Q: The target is a type II toxin-antitoxin system VapC family toxin from Promicromonosporaceae.

Target sequence: MRAVYLDTSAALKQVRREEFTDELVSYLVGCAGEEIAITSSTLLDVELARFAVREGLDHEGRIAPVLAPVARRQLSRRVVKDASEIAVHIRSLDAIHIATAAALGDDLVAVVTYDKQMVRAAEHLGVPVVSPGEPQ

Starting minibinder: SKPELKKTYYKKLDELFKKVKDKDFVLYAVYRPVNGSSDSSYFDFDNPDDGRITLIAYDEDGNELAREEVEIRRR

In silico complex, binder last:
């Protein structure tokens, strides 16, 4: 089953309207209409919870609804190994996101992100990447 | 899992954004199952109880700008 992979930056654009939020949501509507799964990692659960604590946000009202429709993949030994072997210098959390997305193999349509470091790392590694609404 | 529920959820989210046009807003959502307690942190799209998700857009002053509802029905 084909899938897109959301990182934290894409997920957070749904918490409030900001630049490219409308384009992101339209993109996700299209994915759902084509039965393309919308996925991420259980790391996303942690990252959004930490964001809510930092920003003083109500997790149940503001964060949980963004997480709930996203199928989160468990952190596997294969993903940990693949993340640790990425030769490009990137943050540990970004390595885990990319390795989790890459584990989808040919089912991966794209990593959906607005983090420029994530985009550059994905492009270097040959992982398909989109940032709906950004000029490219 | 319920692909149709996720499709409906994102479609209603898109409709909410269209209702508020160019205004800035924050998204708030609440889930209310038919049979009692509500806890929006437990939107299990893979095995939801019948109920309703209400998506609400508020401005930064806390005024409601728009809302959309997603009905959850078993099959």
């Amino acid at each position: 089953m084909r899938a897109v992979y959301l990182d934290t930056s894409a997920a957070l654009k749904q918490v409030r309207r900001e630049e490219f939020t409308d384009e992101l949501v339209s993109y996700l509507v299209g994915c759902a209409g084509e039965e393309i799964a919308i996925t991420s990692s259980t790391l996303l659960d942690v990252e959004l919870a930490r964001f809510a604590v930092r920003e003083g946000l109500d997790h149940e009202g503001r964060i949980a609804p963004v997480l709930a429709p996203v199928a989160r993949r468990q952190l596997s030994r294969r993903v940990v190994k693949d993340a640790s072997e990425i030769a490009v210098h990137i943050r540990s959390l970004d390595a885990i996101h990319i390795a989790t997305a890459a584990a989808l193999g040919d089912d991966l349509v794209a990593v959906v992100t607005y983090d420029k470091q994530m985009v550059r790392a994905a492009e270097h590694l040959g992982v398909p990447v989109v940032s709906p609404g950004e000029p490219q | 899992s319920k692909p149709e529920l996720k499709k409906t959820y994102y479609k209603k989210l898109d409709e909410l954004f269209k209702k508020v046009k160019d205004k800035d807003f924050v998204l708030y959502a609440v889930y209310r199952p038919v049979n009692g307690s509500s806890d929006s942190s437990y939107f299990d799209f893979d095995n939801p109880d019948d109920g309703r998700i209400t998506l609400i857009a508020y401005d930064e002053d806390g005024n409601e700008l728009a809302r959309e509802e997603v009905e959850i029905r078993r099959r």

A: Every structure and effect described here comes from computational prediction rather than measurement.

Q: What does K23D+V26E+A29N do to the binder?

A: The variant is expected to be a much weaker binder, with no reliable pose. In the starting design, loop residue K23 hydrogen-bonds through its backbone to target R17. In the first strand, V26 rests against target R16 and R62, while A29 pairs backbones with G61 and touches P65. Asparagine may crowd that close approach, but the mutations cannot be judged separately.

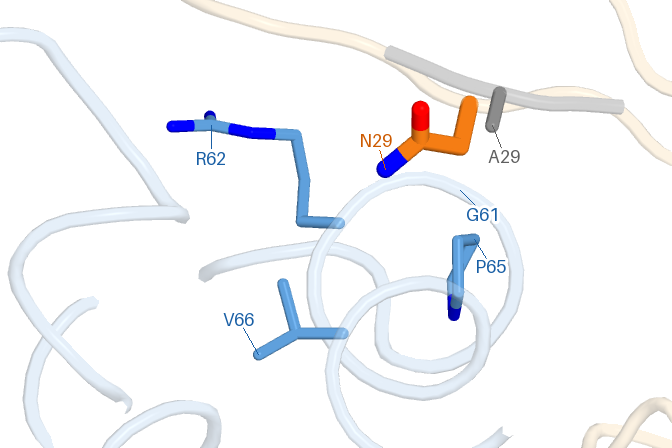
Binder A29N near target G61, R62, P65 and V66, with the old side chain gray, the new one orange and target residues blue. Each close-up shows one of several predicted models, with close polar atoms joined by dashes; the text counts only contacts that most of the models share.

Q: What about K11L+F25N+G51F?

A: Much weaker binding is predicted, again without a dependable pose. Binder K11 only grazes target V29, and G51 has no steady contact. Loop residue F25 lies against target R17 and pairs with its backbone, so losing that ring is a plausible cause, though unproven.

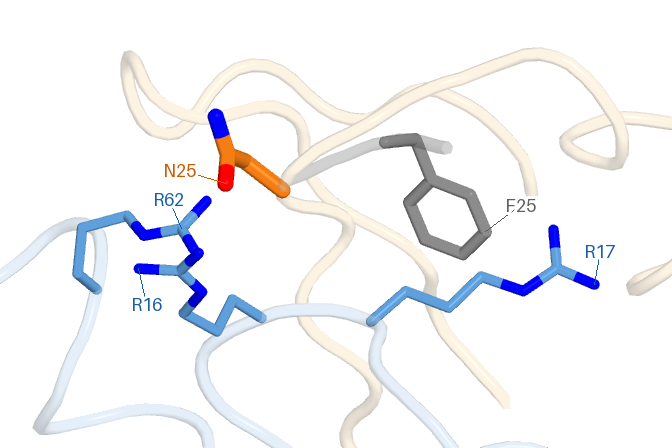
Binder F25N near target R16, R17 and R62.

Q: And L13F alone?

A: It is expected to be a weaker binder, and its placement is uncertain. L13, in the binder's first helix, sits against target V25. Phenylalanine is also hydrophobic, which suggests the problem is its size or shape.

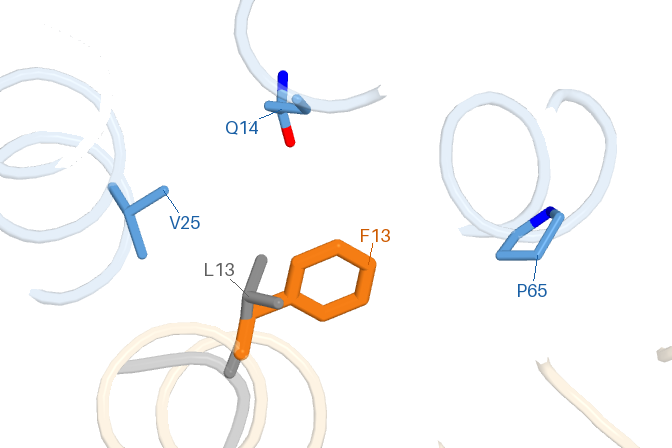
Binder L13F near target Q14, V25 and P65.

Q: How does Y9I fare?

A: The prediction is a far weaker binder that finds no convincing pose. From the same helix, Y9 hydrogen-bonds to the backbone of target P65 and leans on P69. Isoleucine has neither the ring nor the hydroxyl, and either loss could matter.

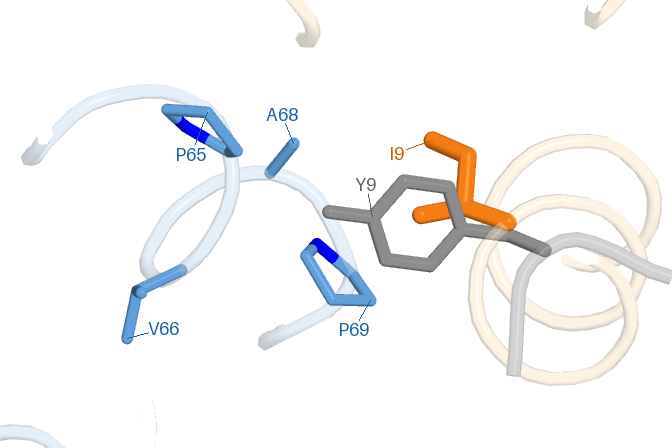
Binder Y9I near target P65, V66, A68 and P69.

Q: What happens with Y9F+D39A?

A: This too is expected to bind much more weakly, with its pose unresolved. Phenylalanine keeps the ring but cannot make tyrosine's hydrogen bond to target P65. Since binder loop residue D39 has no steady target contact, the missing hydroxyl is the likelier explanation, although D39A could contribute.

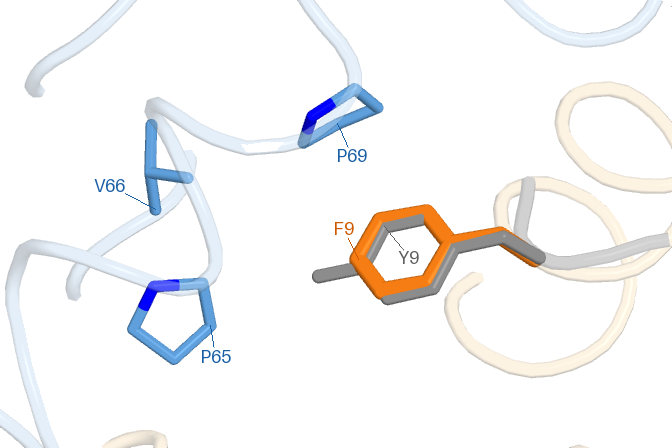
Binder Y9F near target P65, V66 and P69.

Q: What comes of F25W+V30T?

A: A much stronger binder is expected, and it becomes the running best. W25 keeps phenylalanine's packing and backbone bond with target R17, and also spreads over Q14, R16 and T21. Binder D24 gains a salt bridge to R17 and D14 reaches target V25, while Y28 loses its hydrogen bond to target D58.

Position 30, in the first strand, has no steady contact before or after. That points to tryptophan, whose broad ring suits the long side chains here, but both mutations are carried forward and neither is tested alone.

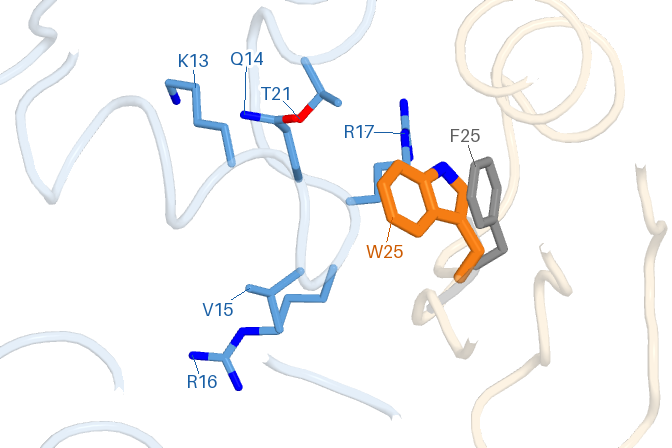
Binder F25W near target K13, Q14, V15, R16, R17 and T21.

Q: From there, what does W25Q+S40K give?

A: Predicted binding is far weaker than for the running best. Glutamine only brushes target V15, R16 and R17, and the salt bridge from binder D24 disappears. In another loop, S40 grazes target E60, but K40 makes no steady contact despite its complementary charge. The loss of the broad ring probably matters more.

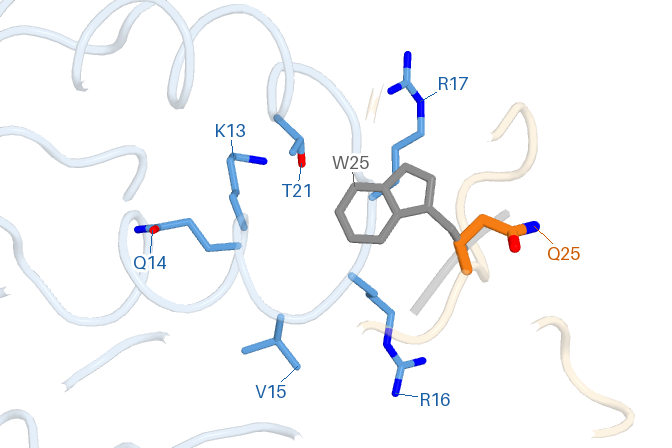
Binder W25Q near target K13, Q14, V15, R16, R17 and T21.

Q: And K7R+L27W?

A: That pair is expected to make a weaker binder. In the helix, R7 covers target A32 and G33 just as lysine does. In the strand, L27 uses its backbone to bond with target V15 and R62, whereas W27 instead bonds to the backbone of Q14 and meets P65. Binder W25 also loses its backbone bond to target R17. The bulky ring seems to displace this stretch, and new contacts from binder Y42 to target E60 and A64 apparently do not compensate.

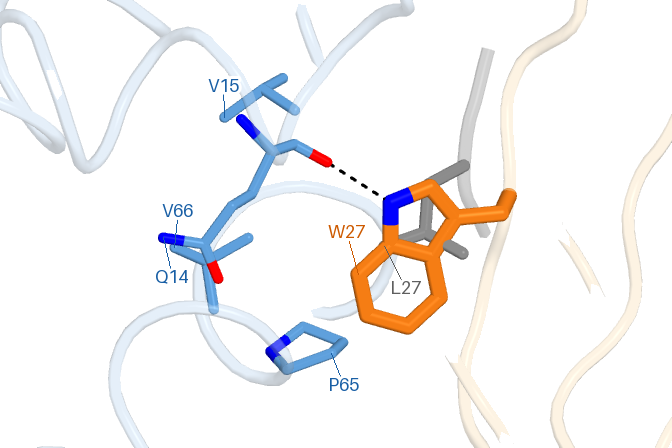
Binder L27W near target Q14, V15, P65 and V66.

Q: What is the effect of K7L+D14E+D44N?

A: The variant is expected to be a stronger binder and takes over as the running best, with all three mutations kept. L7 still lies on target A32 and G33, a nonpolar patch that should suit leucine. Further along the helix, E14 retains aspartate's contacts with target V25 and V29 and adds a hydrogen bond to S26, plausibly through its longer reach. Loop position 44 stays without steady contact. Binder K11 also settles onto target V29, while S41 lets go of target E60. No single mutation can take the credit.

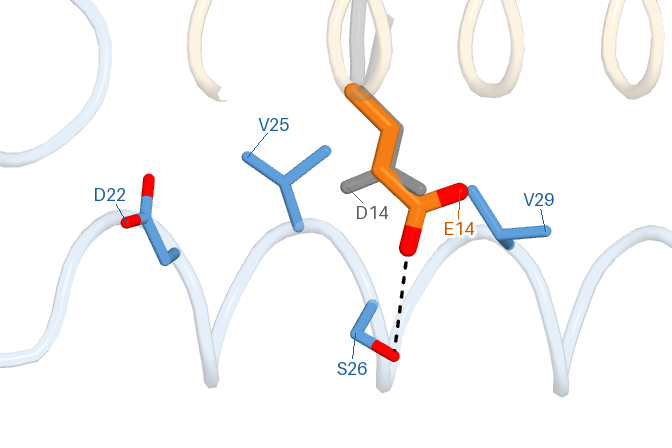
Binder D14E near target D22, V25, S26 and V29.

Q: How about Y9E+L13E+L27M?

A: Binding is predicted to be much weaker, and no trustworthy pose emerges. The glutamates put negative charges where Y9 and L13 meet the target's nonpolar P69 and V25, which is probably costly. Any effect of methionine on the strand's bonds to target V15 and R62 cannot be separated out.

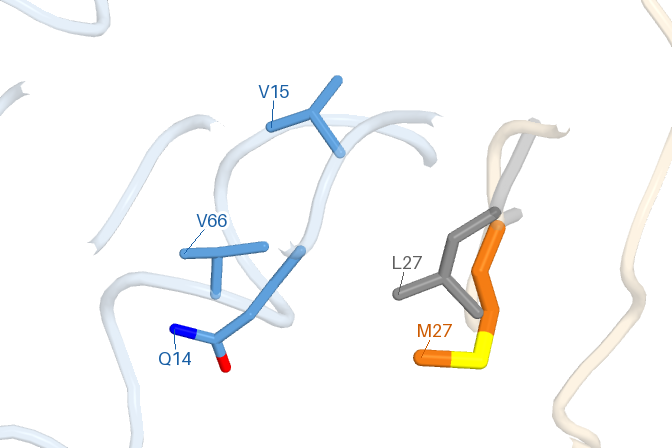
Binder L27M near target Q14, V15 and V66, with the variant laid onto the earlier design's pose.

Q: What does Y9D+E14Q+F43Q do?

A: It yields what is expected to be a far weaker binder, also lacking a settled pose. Loop residue F43 makes only glancing contact with target A68, and glutamine at 14 could in principle still bond to target S26. Suspicion falls on Y9D, since every variant replacing this tyrosine loses its pose.

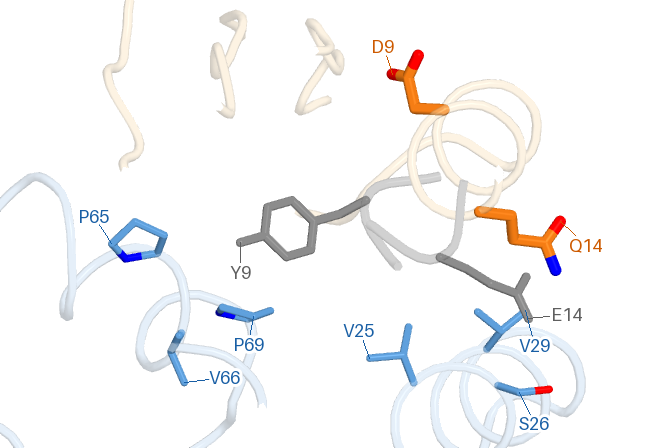
Binder E14Q and Y9D near target V25, S26, V29, P65, V66 and P69, with the variant laid onto the earlier design's pose.

Q: And F17R+W25E?

A: The expectation is a much weaker binder. On the binder's helix, F17 covers target T21 and V25. Its replacement keeps T21 and adds hydrogen bonds to target Q14 and R17, but gives up V25. E25 forms a salt bridge with target R17, yet lacks tryptophan's wider coverage and backbone bond. Binder D24 loses its own salt bridge, and L27 loses its bonds to target V15 and R62. The new polar contacts appear to be poor substitutes for aromatic packing and backbone pairing.

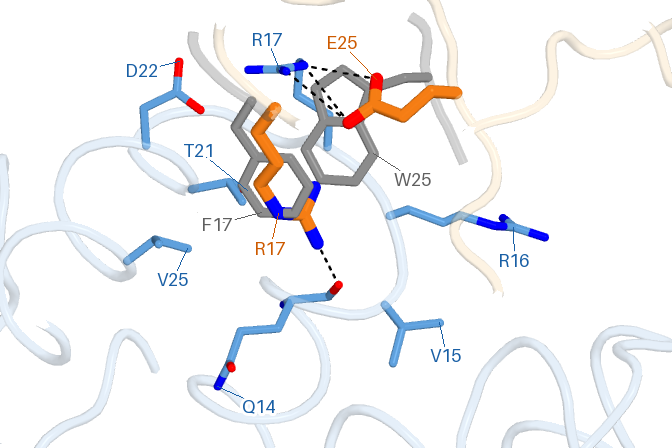
Binder F17R and W25E near target Q14, V15, R16, R17, T21, D22 and V25.

Q: What about L13F+D24V+L27M?

A: This combination is expected to be a much weaker binder. F13 only skims target V25, and valine at 24 cannot form the salt bridge to target R17. M27 makes light contacts in place of leucine's backbone bonds, while binder W25 loses target Q14, T21 and its backbone bond to R17. L13F is unfavorable alone, but all three mutations may contribute to this loosening.

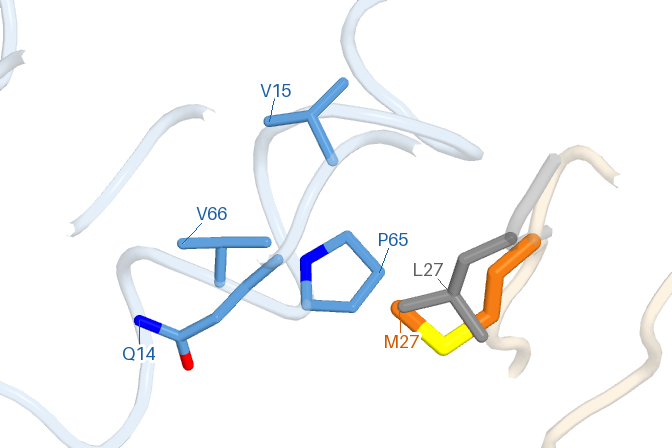
Binder L27M near target Q14, V15, P65 and V66.

Q: How does K6Y+Y10M+Y42E compare?

A: Far weaker binding is expected. In the helix, Y6 gains contacts with target A32 and I38 but lacks lysine's hydrogen bond to the backbone of P69. M10 keeps target L28, V29 and P69 but loses I38. Loop residue 42 leaves target A64, and binder L13 comes off target V25. A flexible methionine may fill this hydrophobic patch less well than a ring, though the other losses could matter as much.

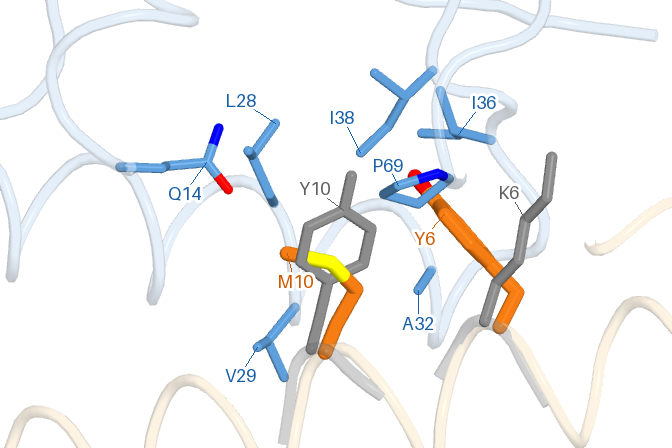
Binder Y10M and K6Y near target Q14, L28, V29, A32, I36, I38 and P69.

Q: And A29G alone?

A: It is expected to be a stronger binder, so it becomes the running best. Glycine keeps the backbone bond to target G61 and gives up alanine's packing on P65. The contacts do not explain the gain. Perhaps removing the methyl group eases a tight fit, which would agree with the poor result for the variant carrying asparagine here.

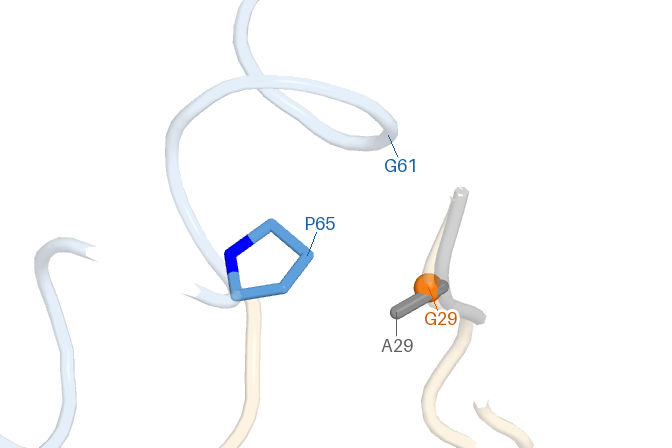
Binder A29G near target G61 and P65.

Q: What happens with Y10F+W25Q+Y42I?

A: The predictions make it a much weaker binder. F10 preserves tyrosine's packing on target L28, V29, I38 and P69. Q25 holds on to target R17 but loses Q14, R16 and T21, and binder D24's salt bridge goes too. I42 only brushes target A64, where tyrosine covers A64, P65 and A68. The changes at 25 and 42 therefore look more responsible than Y10F.

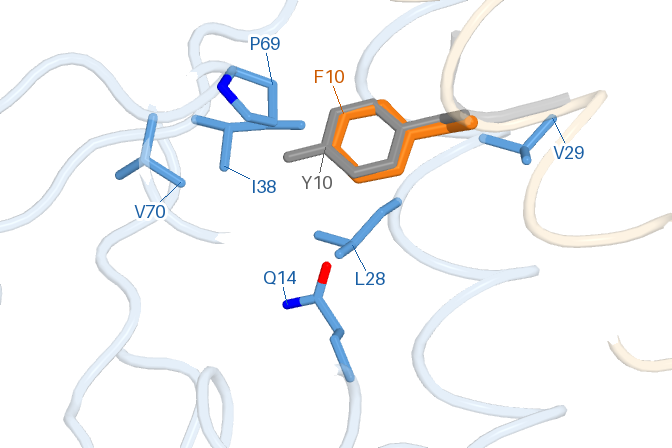
Binder Y10F near target Q14, L28, V29, I38, P69 and V70.

Q: Which design is best overall?

A: The one carrying K7L+D14E+F25W+A29G+V30T+D44N. It has a confidently predicted interface and is expected to be a much stronger binder than the starting design.

Final sequence: SKPELKLTYYKKLEELFKKVKDKDWVLYGTYRPVNGSSDSSYFNFDNPDDGRITLIAYDEDGNELAREEVEIRRR

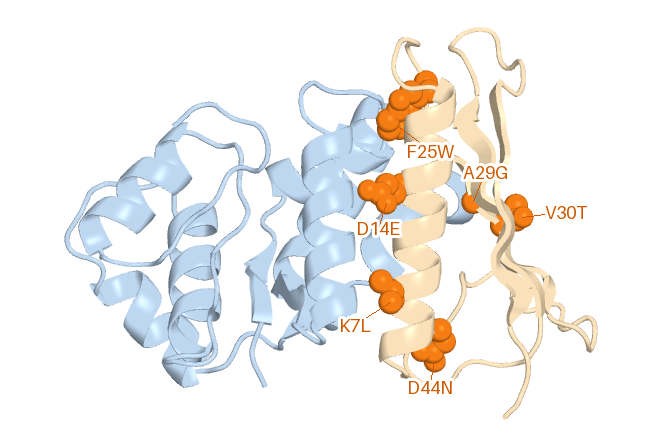
The whole final complex, with the target pale blue, the binder pale orange and side chains that differ from the start as orange spheres.

Q: What does this target want from a binder?

A: The predictions favor a helix laid across the target's nonpolar V25, L28, V29, I38 and P69. On that helix, they favor tyrosine at 9 to bond with the backbone of target P65, and leucine over phenylalanine at 13. Evidence from combined mutations also supports lysine at 6, leucine at 7, aromatic rings at 10 and 17, and glutamate at 14 reaching target S26.

In the following loop, they favor tryptophan at 25 spanning target Q14, R16, R17 and T21, with aspartate at 24 pairing with R17. The strand does best with leucine at 27 and glycine at 29, its backbone bonded to target V15, R62 and G61. Tyrosine at 42 adds cover over target A64, P65 and A68.

The predictions argue against replacing Y9, putting smaller polar residues at 25, adding charge against the nonpolar patches, or introducing bulk that disturbs the strand's backbone bonds.